# Fitting a nanobody to an mRNA interferase from Moorena

This site on the Moorena mRNA interferase sets an acidic helix between a loop bearing tyrosine and proline and a tail of mixed charge. A binder must cover the nonpolar surfaces while finding partners for the polar groups it shields from water.

Target: MVAIPKQFEVYLVCLDPTIGFEIKKTRPCVIISPNEMNKYIKTVIIAPMTTAKRNYPTRVNLTFKGKEAQVVLDQIRTIDKSRLINKLGKLPEEIGNQVVDTLVEMFSRD

Starting nanobody: DVQLQESGGGLVQAGGSLRLSCAASGSIYPPLSMGWWRQAPGKEREFVARIRRSGRTELADSVKGRFTISIDSAENTLALQMNRLKPEDTAVYYCFAFSGNYYWGQGTQVTVSS

Backbone model:
Amino acid sequence: MVAIPKQFEVYLVCLDPTIGFEIKKTRPCVIISPNEMNKYIKTVIIAPMTTAKRNYPTRVNLTFKGKEAQVVLDQIRTIDKSRLINKLGKLPEEIGNQVVDTLVEMFSRD
Amino acid sequence: DVQLQESGGGLVQAGGSLRLSCAASGSIYPPLSMGWWRQAPGKEREFVARIRRSGRTELADSVKGRFTISIDSAENTLALQMNRLKPEDTAVYYCFAFSGNYYWGQGTQVTVSS
Repeated sequence: MVAIPKQFEVYLVCLDPTIGFEIKKTRPCVIISPNEMNKYIKTVIIAPMTTAKRNYPTRVNLTFKGKEAQVVLDQIRTIDKSRLINKLGKLPEEIGNQVVDTLVEMFSRD
Repeated sequence: DVQLQESGGGLVQAGGSLRLSCAASGSIYPPLSMGWWRQAPGKEREFVARIRRSGRTELADSVKGRFTISIDSAENTLALQMNRLKPEDTAVYYCFAFSGNYYWGQGTQVTVSS
């Protein structure tokens, strides 16, 4: 049904069930796992997108399909590919680079 | 969004020193890193220095031993101490902050005369 998802593609994803402050509902999410992993493994790693603006350094601002949004890298998840509903688009290259730079900084040693 | 304002540029003779400052505003959270790039006339921008939230610093090979990057907590500003300046250091110096996105200052001119 869904072709092999590629890094920085944006999919509509069903995130529920969730708990507490976890981002929930069906919403756009960015594939952040690499193409090699996405080709061979039954899961992908995603970051949700939101229009609820917060100034956290782990959030990457963008305009996506005419709307201001954030990629939420403080709530990355591994999900089964069956949660991917349909492709909505792809991040601009510069935004994808900033997503990767943020992830690298997030996980660097304190 | 993060807003950046550089200061401290100017004209100095070779061998002299300058201290650049960069004031950040617009966010209550510290950025993941801050630093400096520079661009000389007719050349591509080049990396100068970065300080990460951990306190780790990186300096370009061309400035190691002469430049020091720090955060001045008393003034809430990023600083670049530039010693033993050379004419090759002449450039516009741009402050950056990385906080999900990259944010840039408008630049400050440093001119080193021989």

Numbering is sequential along each chain, not by antibody convention. All structures and binding effects here are computed, not measured.

Initially, the binder's CDR1 loop lies against target Asn55 to Pro57, CDR2 faces target Glu105 and Asp110, and CDR3 spans the target's loop, helix and strand residue Asn61.

## Trial 1: Phe98Leu

With Phe98Leu, the binder's predicted hold tightens. In CDR3, phenylalanine touches target Asp101, Thr102 and Glu105; leucine keeps only the two acids. Binder Ser27 gains a hydrogen bond to target Asn55, and binder Asn101 meets target Val60, so the smaller side chain may let neighboring loops settle. This becomes the baseline.

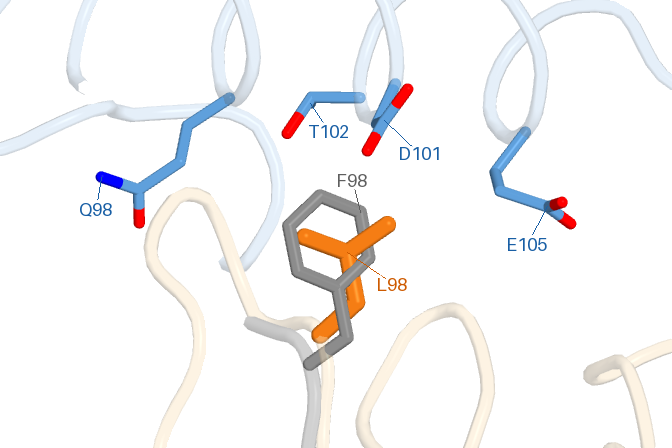
Phe98Leu beside target Asp101, Thr102 and Glu105, with the old side chain gray, the new orange and target residues blue. These views use one predicted model apiece and draw its polar contacts as dashes; a bond that most other predictions lack is treated as absent in the text.

## Trial 2: Ser99Gly

Predicted binding under Ser99Gly is preserved. The CDR3 serine rests on target Pro57, whereas glycine only grazes that area, suggesting that serine contributes little. The baseline stays.

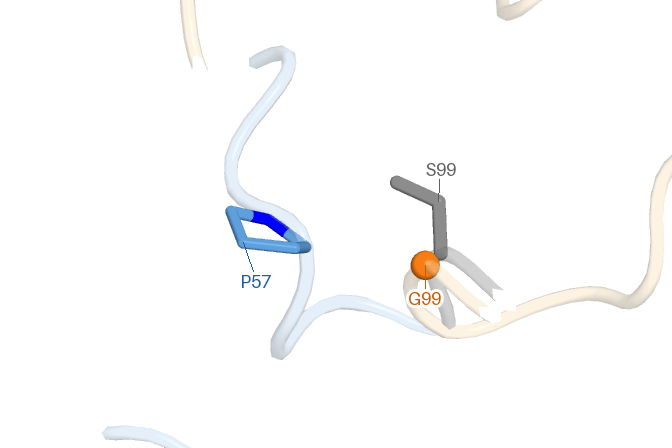
Ser99Gly beside target Pro57.

## Trial 3: Leu32Met

Leu32Met leaves the modelled hold neither tighter nor looser. This CDR1 position keeps target Pro57 and Glu105 and trades Thr102 for Met106. Another nonpolar side chain apparently serves equally well, and leucine is retained.

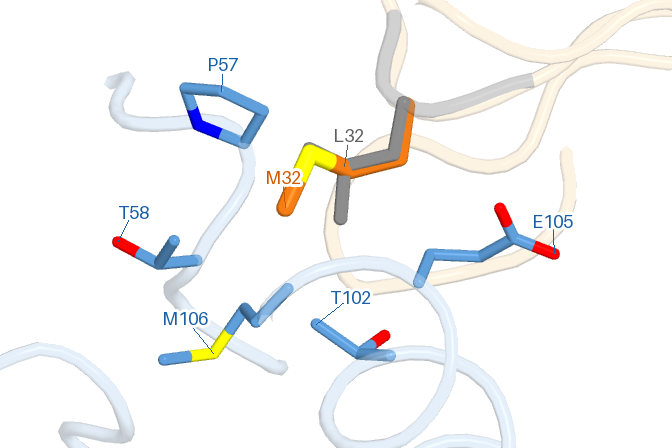
Leu32Met among target Pro57, Thr102, Glu105 and Met106.

## Trial 4: Tyr29Phe + Leu98Phe

With Tyr29Phe + Leu98Phe, the predicted hold loosens greatly. In CDR1, Phe29 still covers target Asn55 to Pro57, but the Ser27 and Asn101 contacts the binder gained in trial 1 disappear. Undoing that trial probably explains part of the loss; removal of the tyrosine hydroxyl is not tested alone.

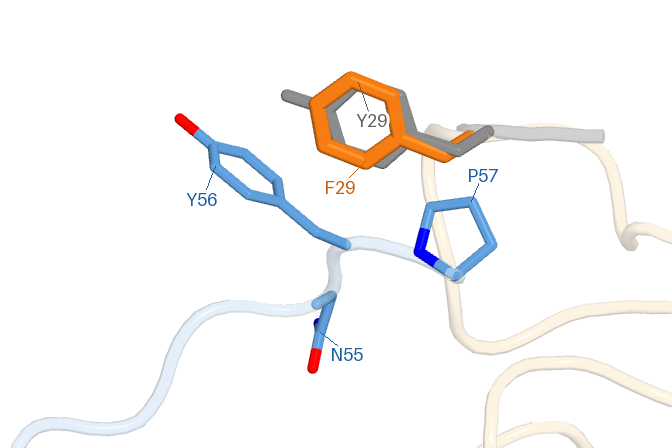
Tyr29Phe against target Asn55, Tyr56 and Pro57.

## Trial 5: Ser54Ala + Gly100Tyr

Computed binding under Ser54Ala + Gly100Tyr is severely impaired, and no reliable pose emerges. In the baseline, CDR2 Ser54 touches target Asp110, while the backbone of CDR3 Gly100 hydrogen-bonds to target Pro57 and Thr102. A ring may not fit where the backbone approaches so closely, though either mutation could be responsible.

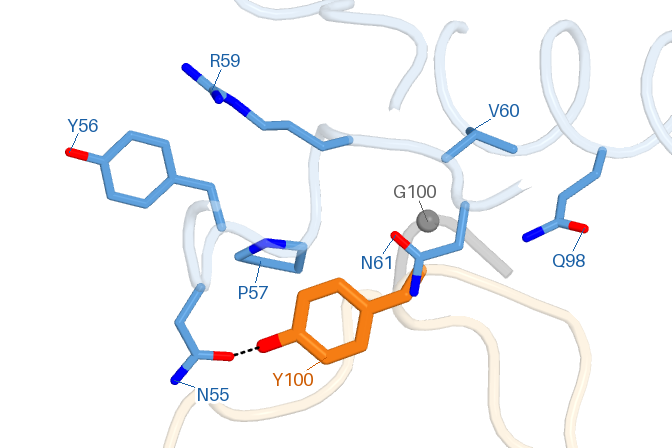
Gly100Tyr near target Pro57, Arg59, Val60 and Asn61.

## Trial 6: Tyr29Arg

The change to Tyr29Arg gives a far looser predicted hold. Tyrosine lies against target Asn55, Tyr56 and Pro57, while the variant cannot be placed with confidence. A flexible, charged side chain is probably a poor substitute for that ring.

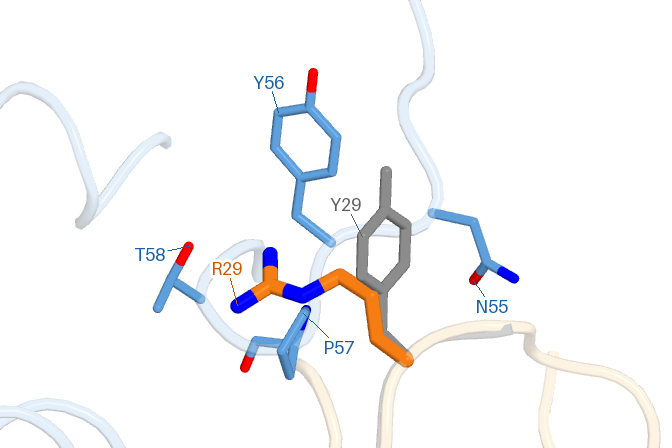
Tyr29Arg, laid onto the baseline pose, near target Asn55, Tyr56 and Pro57.

## Trial 7: Asn101Ser

With Asn101Ser, the modelled hold loosens sharply. The CDR3 asparagine contacts target Val60 and hydrogen-bonds to both backbone and side chain of target Asn61. Serine keeps a bond to Asn61, and binder Gly100 gains one, but CDR3 loses its backbone bonds to target Thr102 and Gln98. The shorter side chain may draw the loop away from the helix.

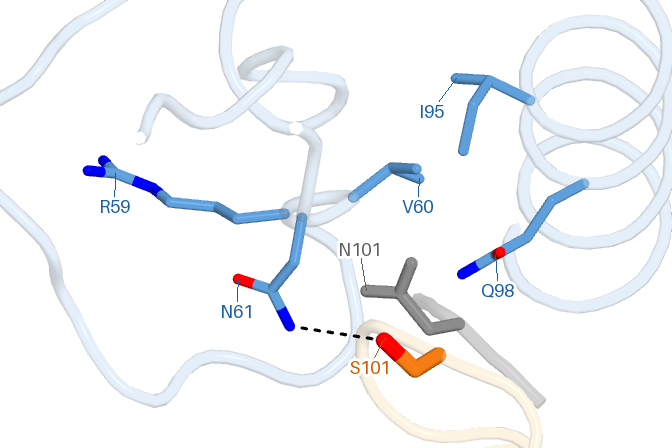
Asn101Ser beside target Val60, Asn61 and Gln98.

## Trial 8: Ser54Glu

Predicted binding under Ser54Glu is impaired. Both side chains touch target Asp110, but glutamate brings a negative charge to that acid, making repulsion a plausible cause.

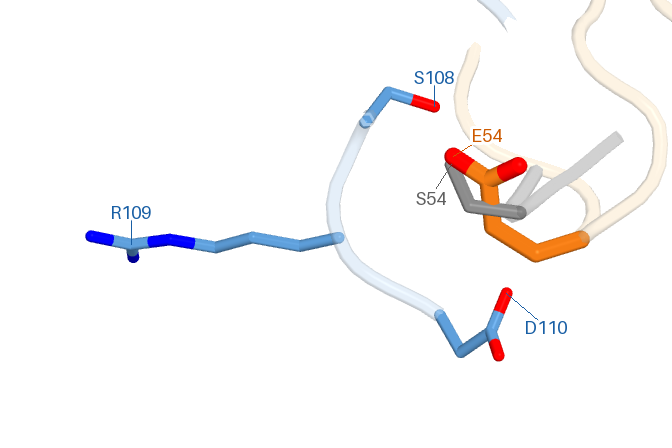
Ser54Glu beside target Ser108, Arg109 and Asp110.

## Trial 9: Leu32Lys

Leu32Lys makes the computed hold far looser, with no dependable pose. Leucine nestles among target Pro57, Thr102 and Glu105. Since methionine is tolerated, the likely problem is burying a charge, even with an acid nearby.

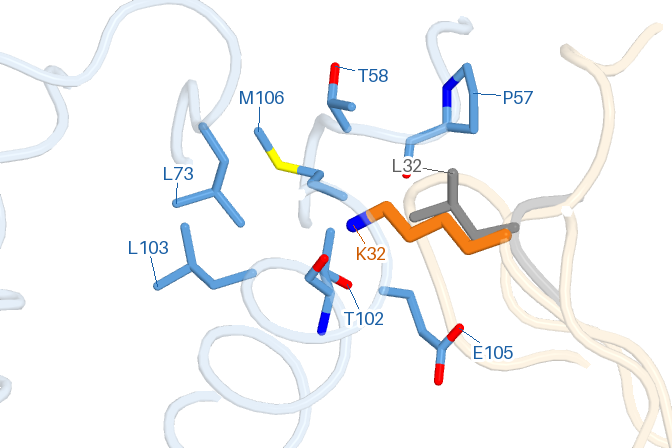
Leu32Lys, laid onto the baseline pose, among target Pro57, Thr102 and Glu105.

## Trial 10: Tyr29His

With Tyr29His, the predicted hold loosens greatly, and the binder's placement becomes uncertain. Histidine is aromatic but smaller and more polar, and may not reproduce tyrosine's fit against target Tyr56 and Pro57.

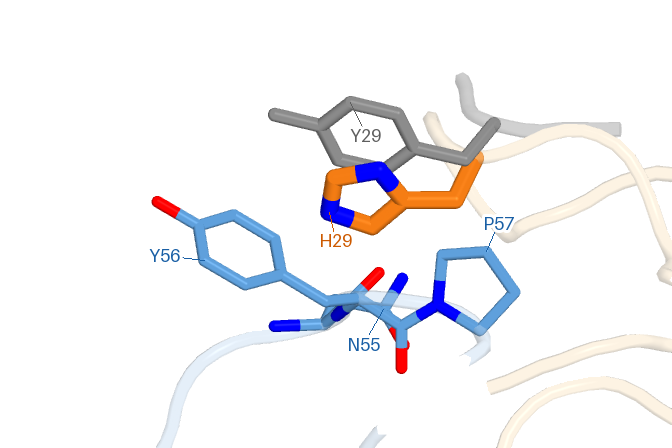
Tyr29His, laid onto the baseline pose, near target Asn55, Tyr56 and Pro57.

## Trial 11: Ser99Trp

Modelled binding under Ser99Trp is preserved. Tryptophan extends the contact from target Pro57 to Asn55 and Tyr56, but binder Ser27 and Tyr29 lose touch with Asn55. Gains and losses may cancel, and the baseline stays.

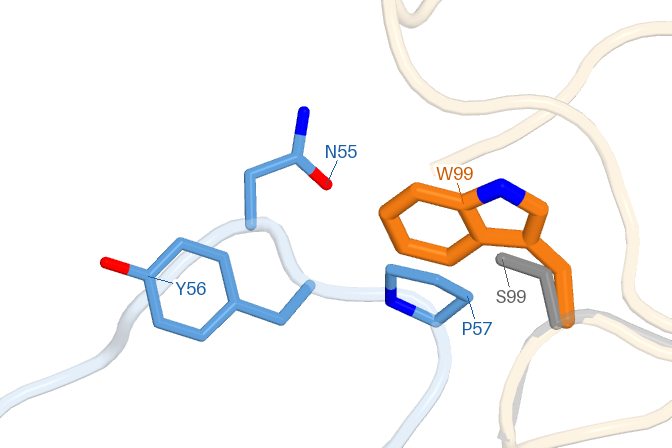
Ser99Trp against target Asn55, Tyr56 and Pro57.

## Trial 12: Arg56Gln

Arg56Gln leaves the predicted hold neither tighter nor looser. The CDR2 arginine touches target Arg109 despite their like charges; glutamine makes no lasting contact. Relieved repulsion may offset lost packing, and arginine remains.

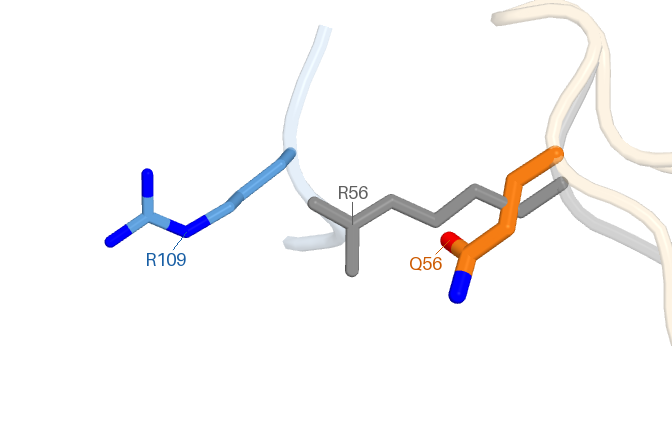
Arg56Gln near target Arg109.

## Trial 13: Ser99Tyr

With Ser99Tyr, the computed hold tightens. Where serine touches only target Pro57, tyrosine also covers Asn55 and Tyr56 and hydrogen-bonds to Asn55's backbone and side chain. Binder Ile28 now meets that asparagine as Ser27 and Tyr29 leave it. Tryptophan covers the same residues without benefit, so the hydrogen bonds may make the difference. Tyr99 joins Leu98 in the baseline.

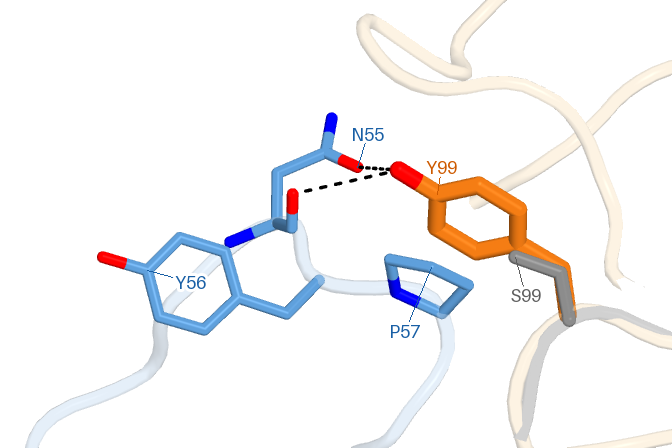
Ser99Tyr against target Asn55, Tyr56 and Pro57.

## Trial 14: Ile28Tyr

Predicted binding under Ile28Tyr is preserved. This CDR1 position still touches target Asn55 and adds a hydrogen bond through its own backbone, perhaps offset by binder Arg53 losing its bond to target Met106. Isoleucine stays.

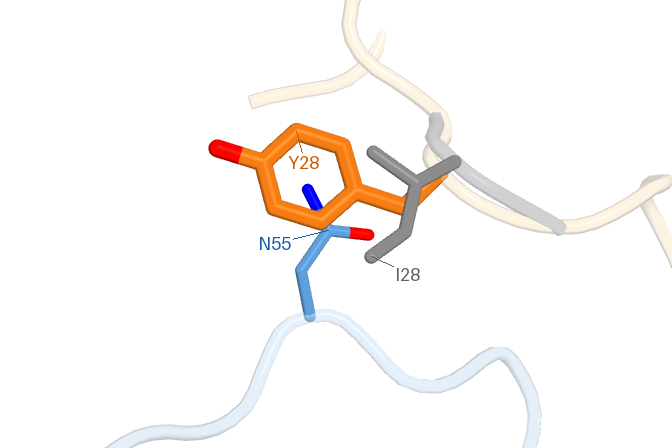
Ile28Tyr beside target Asn55.

## Trial 15: Arg56Tyr

Arg56Tyr has no clear effect on the modelled hold. Like glutamine, tyrosine gives up target Arg109 without finding a stable partner, suggesting that this contact is dispensable. The baseline is unchanged.

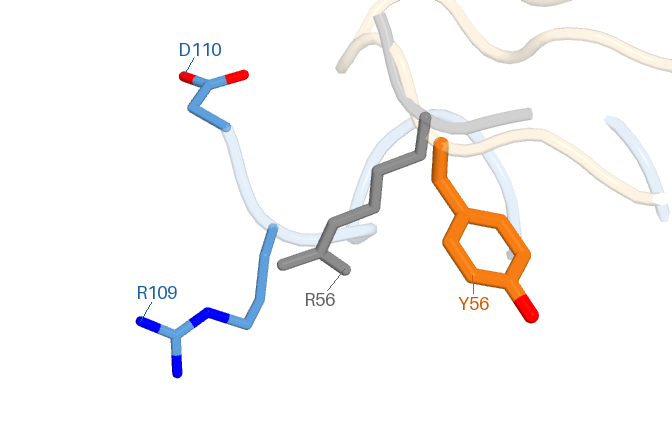
Arg56Tyr near target Arg109 and Asp110.

## Trial 16: Tyr29Lys + Leu32Asn

With Tyr29Lys + Leu32Asn, the predicted hold loosens sharply, leaving no trustworthy pose. Both original residues lean on target Pro57. Polar replacements probably remove its nonpolar cover, but their effects cannot be separated.

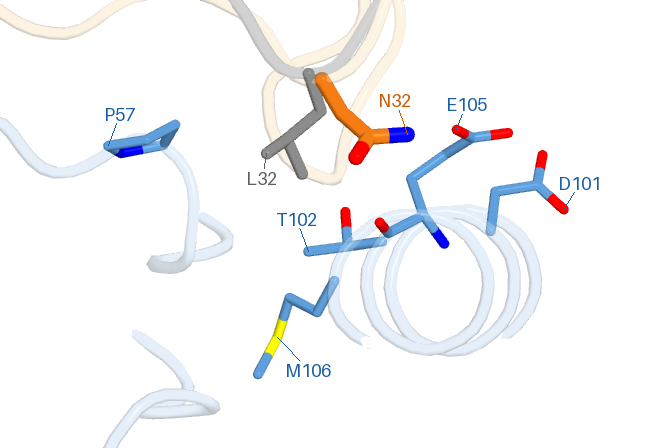
Leu32Asn, laid onto the baseline pose, among target Pro57, Thr102 and Glu105.

## Trial 17: Tyr29Met + Gly100Ser

Computed binding under Tyr29Met + Gly100Ser is severely impaired. Methionine keeps tyrosine's contacts with target Tyr56 and Pro57. Serine bonds to target Asn61 in place of glycine's Pro57 and Thr102, and binder Tyr102 loses its backbone bond to target Gln98. This suggests a displaced CDR3, though neither mutation is isolated.

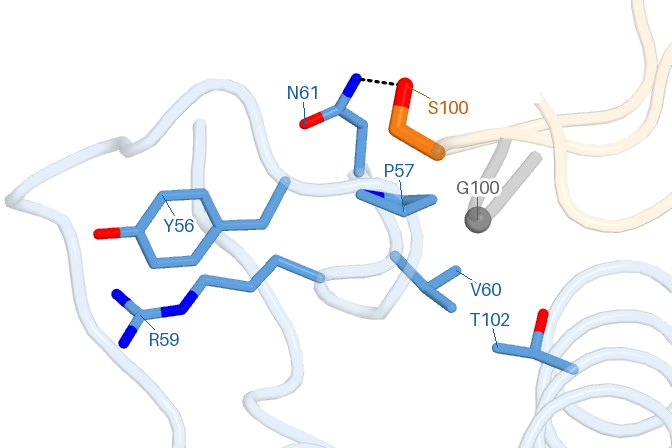
Gly100Ser near target Pro57, Asn61 and Thr102.

## Trial 18: Arg52Gly + Ser54Gly

Arg52Gly + Ser54Gly makes the predicted hold tighter. CDR2 gives up Arg52's salt bridge to target Glu105 and Ser54's packing against target Asp110. In exchange, binder Ser33 and Arg53 settle against Glu105, with Arg53 adding a backbone hydrogen bond. Together, the glycines may let the loop approach more closely. Both enter the baseline.

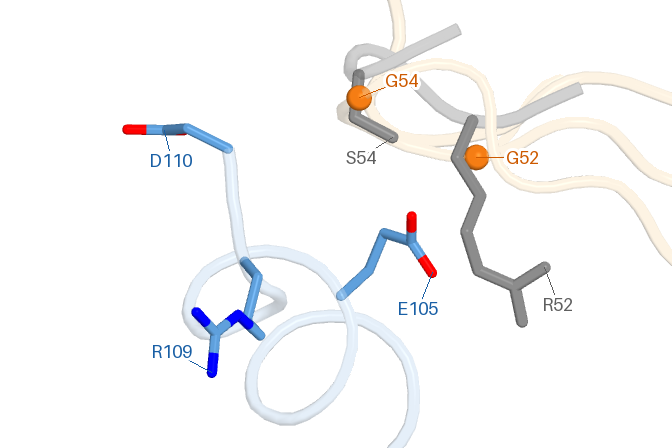
Arg52Gly + Ser54Gly near target Glu105, Arg109 and Asp110.

## Trial 19: Arg53Asn + Arg56Trp

With Arg53Asn + Arg56Trp, the modelled hold loosens greatly. Asparagine still bonds to target Glu105 but loses arginine's hydrogen bonds to target Met106 and Ser108 and its salt bridge to Asp110. Tryptophan abandons target Arg109. Earlier tolerance at binder position 56 points toward Arg53Asn, but Arg56 now also bonds to Arg109's backbone, so both may matter.

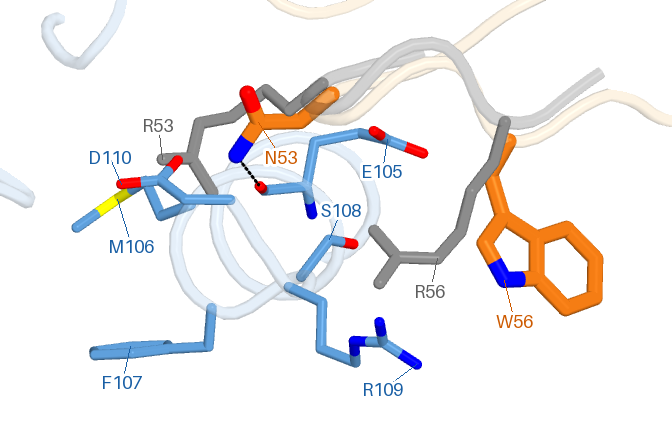
Arg53Asn + Arg56Trp along target Glu105 to Asp110.

## The resulting design

The best design carries Arg52Gly + Ser54Gly + Phe98Leu + Ser99Tyr. It is predicted to bind far better than the start, with a confidently modelled interface.

Final nanobody: DVQLQESGGGLVQAGGSLRLSCAASGSIYPPLSMGWWRQAPGKEREFVARIGRGGRTELADSVKGRFTISIDSAENTLALQMNRLKPEDTAVYYCFALYGNYYWGQGTQVTVSS

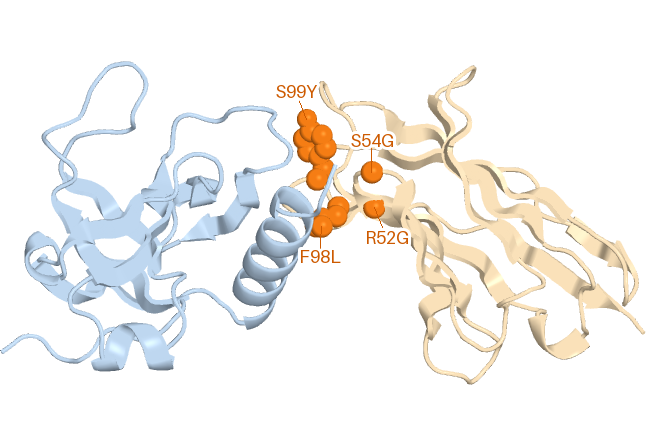
The final complex, with the target pale blue, the binder pale orange and the changed side chains as orange spheres.

## What this target wants

At the target's Asn55 to Pro57 loop, the predictions favor tyrosines at binder positions 29 and 99, the latter combining packing with hydrogen bonds, and nonpolar leucine or methionine at 32. Along the strand and helix, they favor binder leucine over phenylalanine at 98, with Gly100, Asn101 and the unvaried Tyr102 supplying hydrogen bonds. At the tail, they favor binder Arg53 between two glycines, reaching target Asp110.

They disfavor arginine or histidine at binder position 29, lysine at 32, glutamate at 54 and serine at 101. Replacing binder Gly100 or Arg53 also looks risky, although that evidence comes only from paired mutations.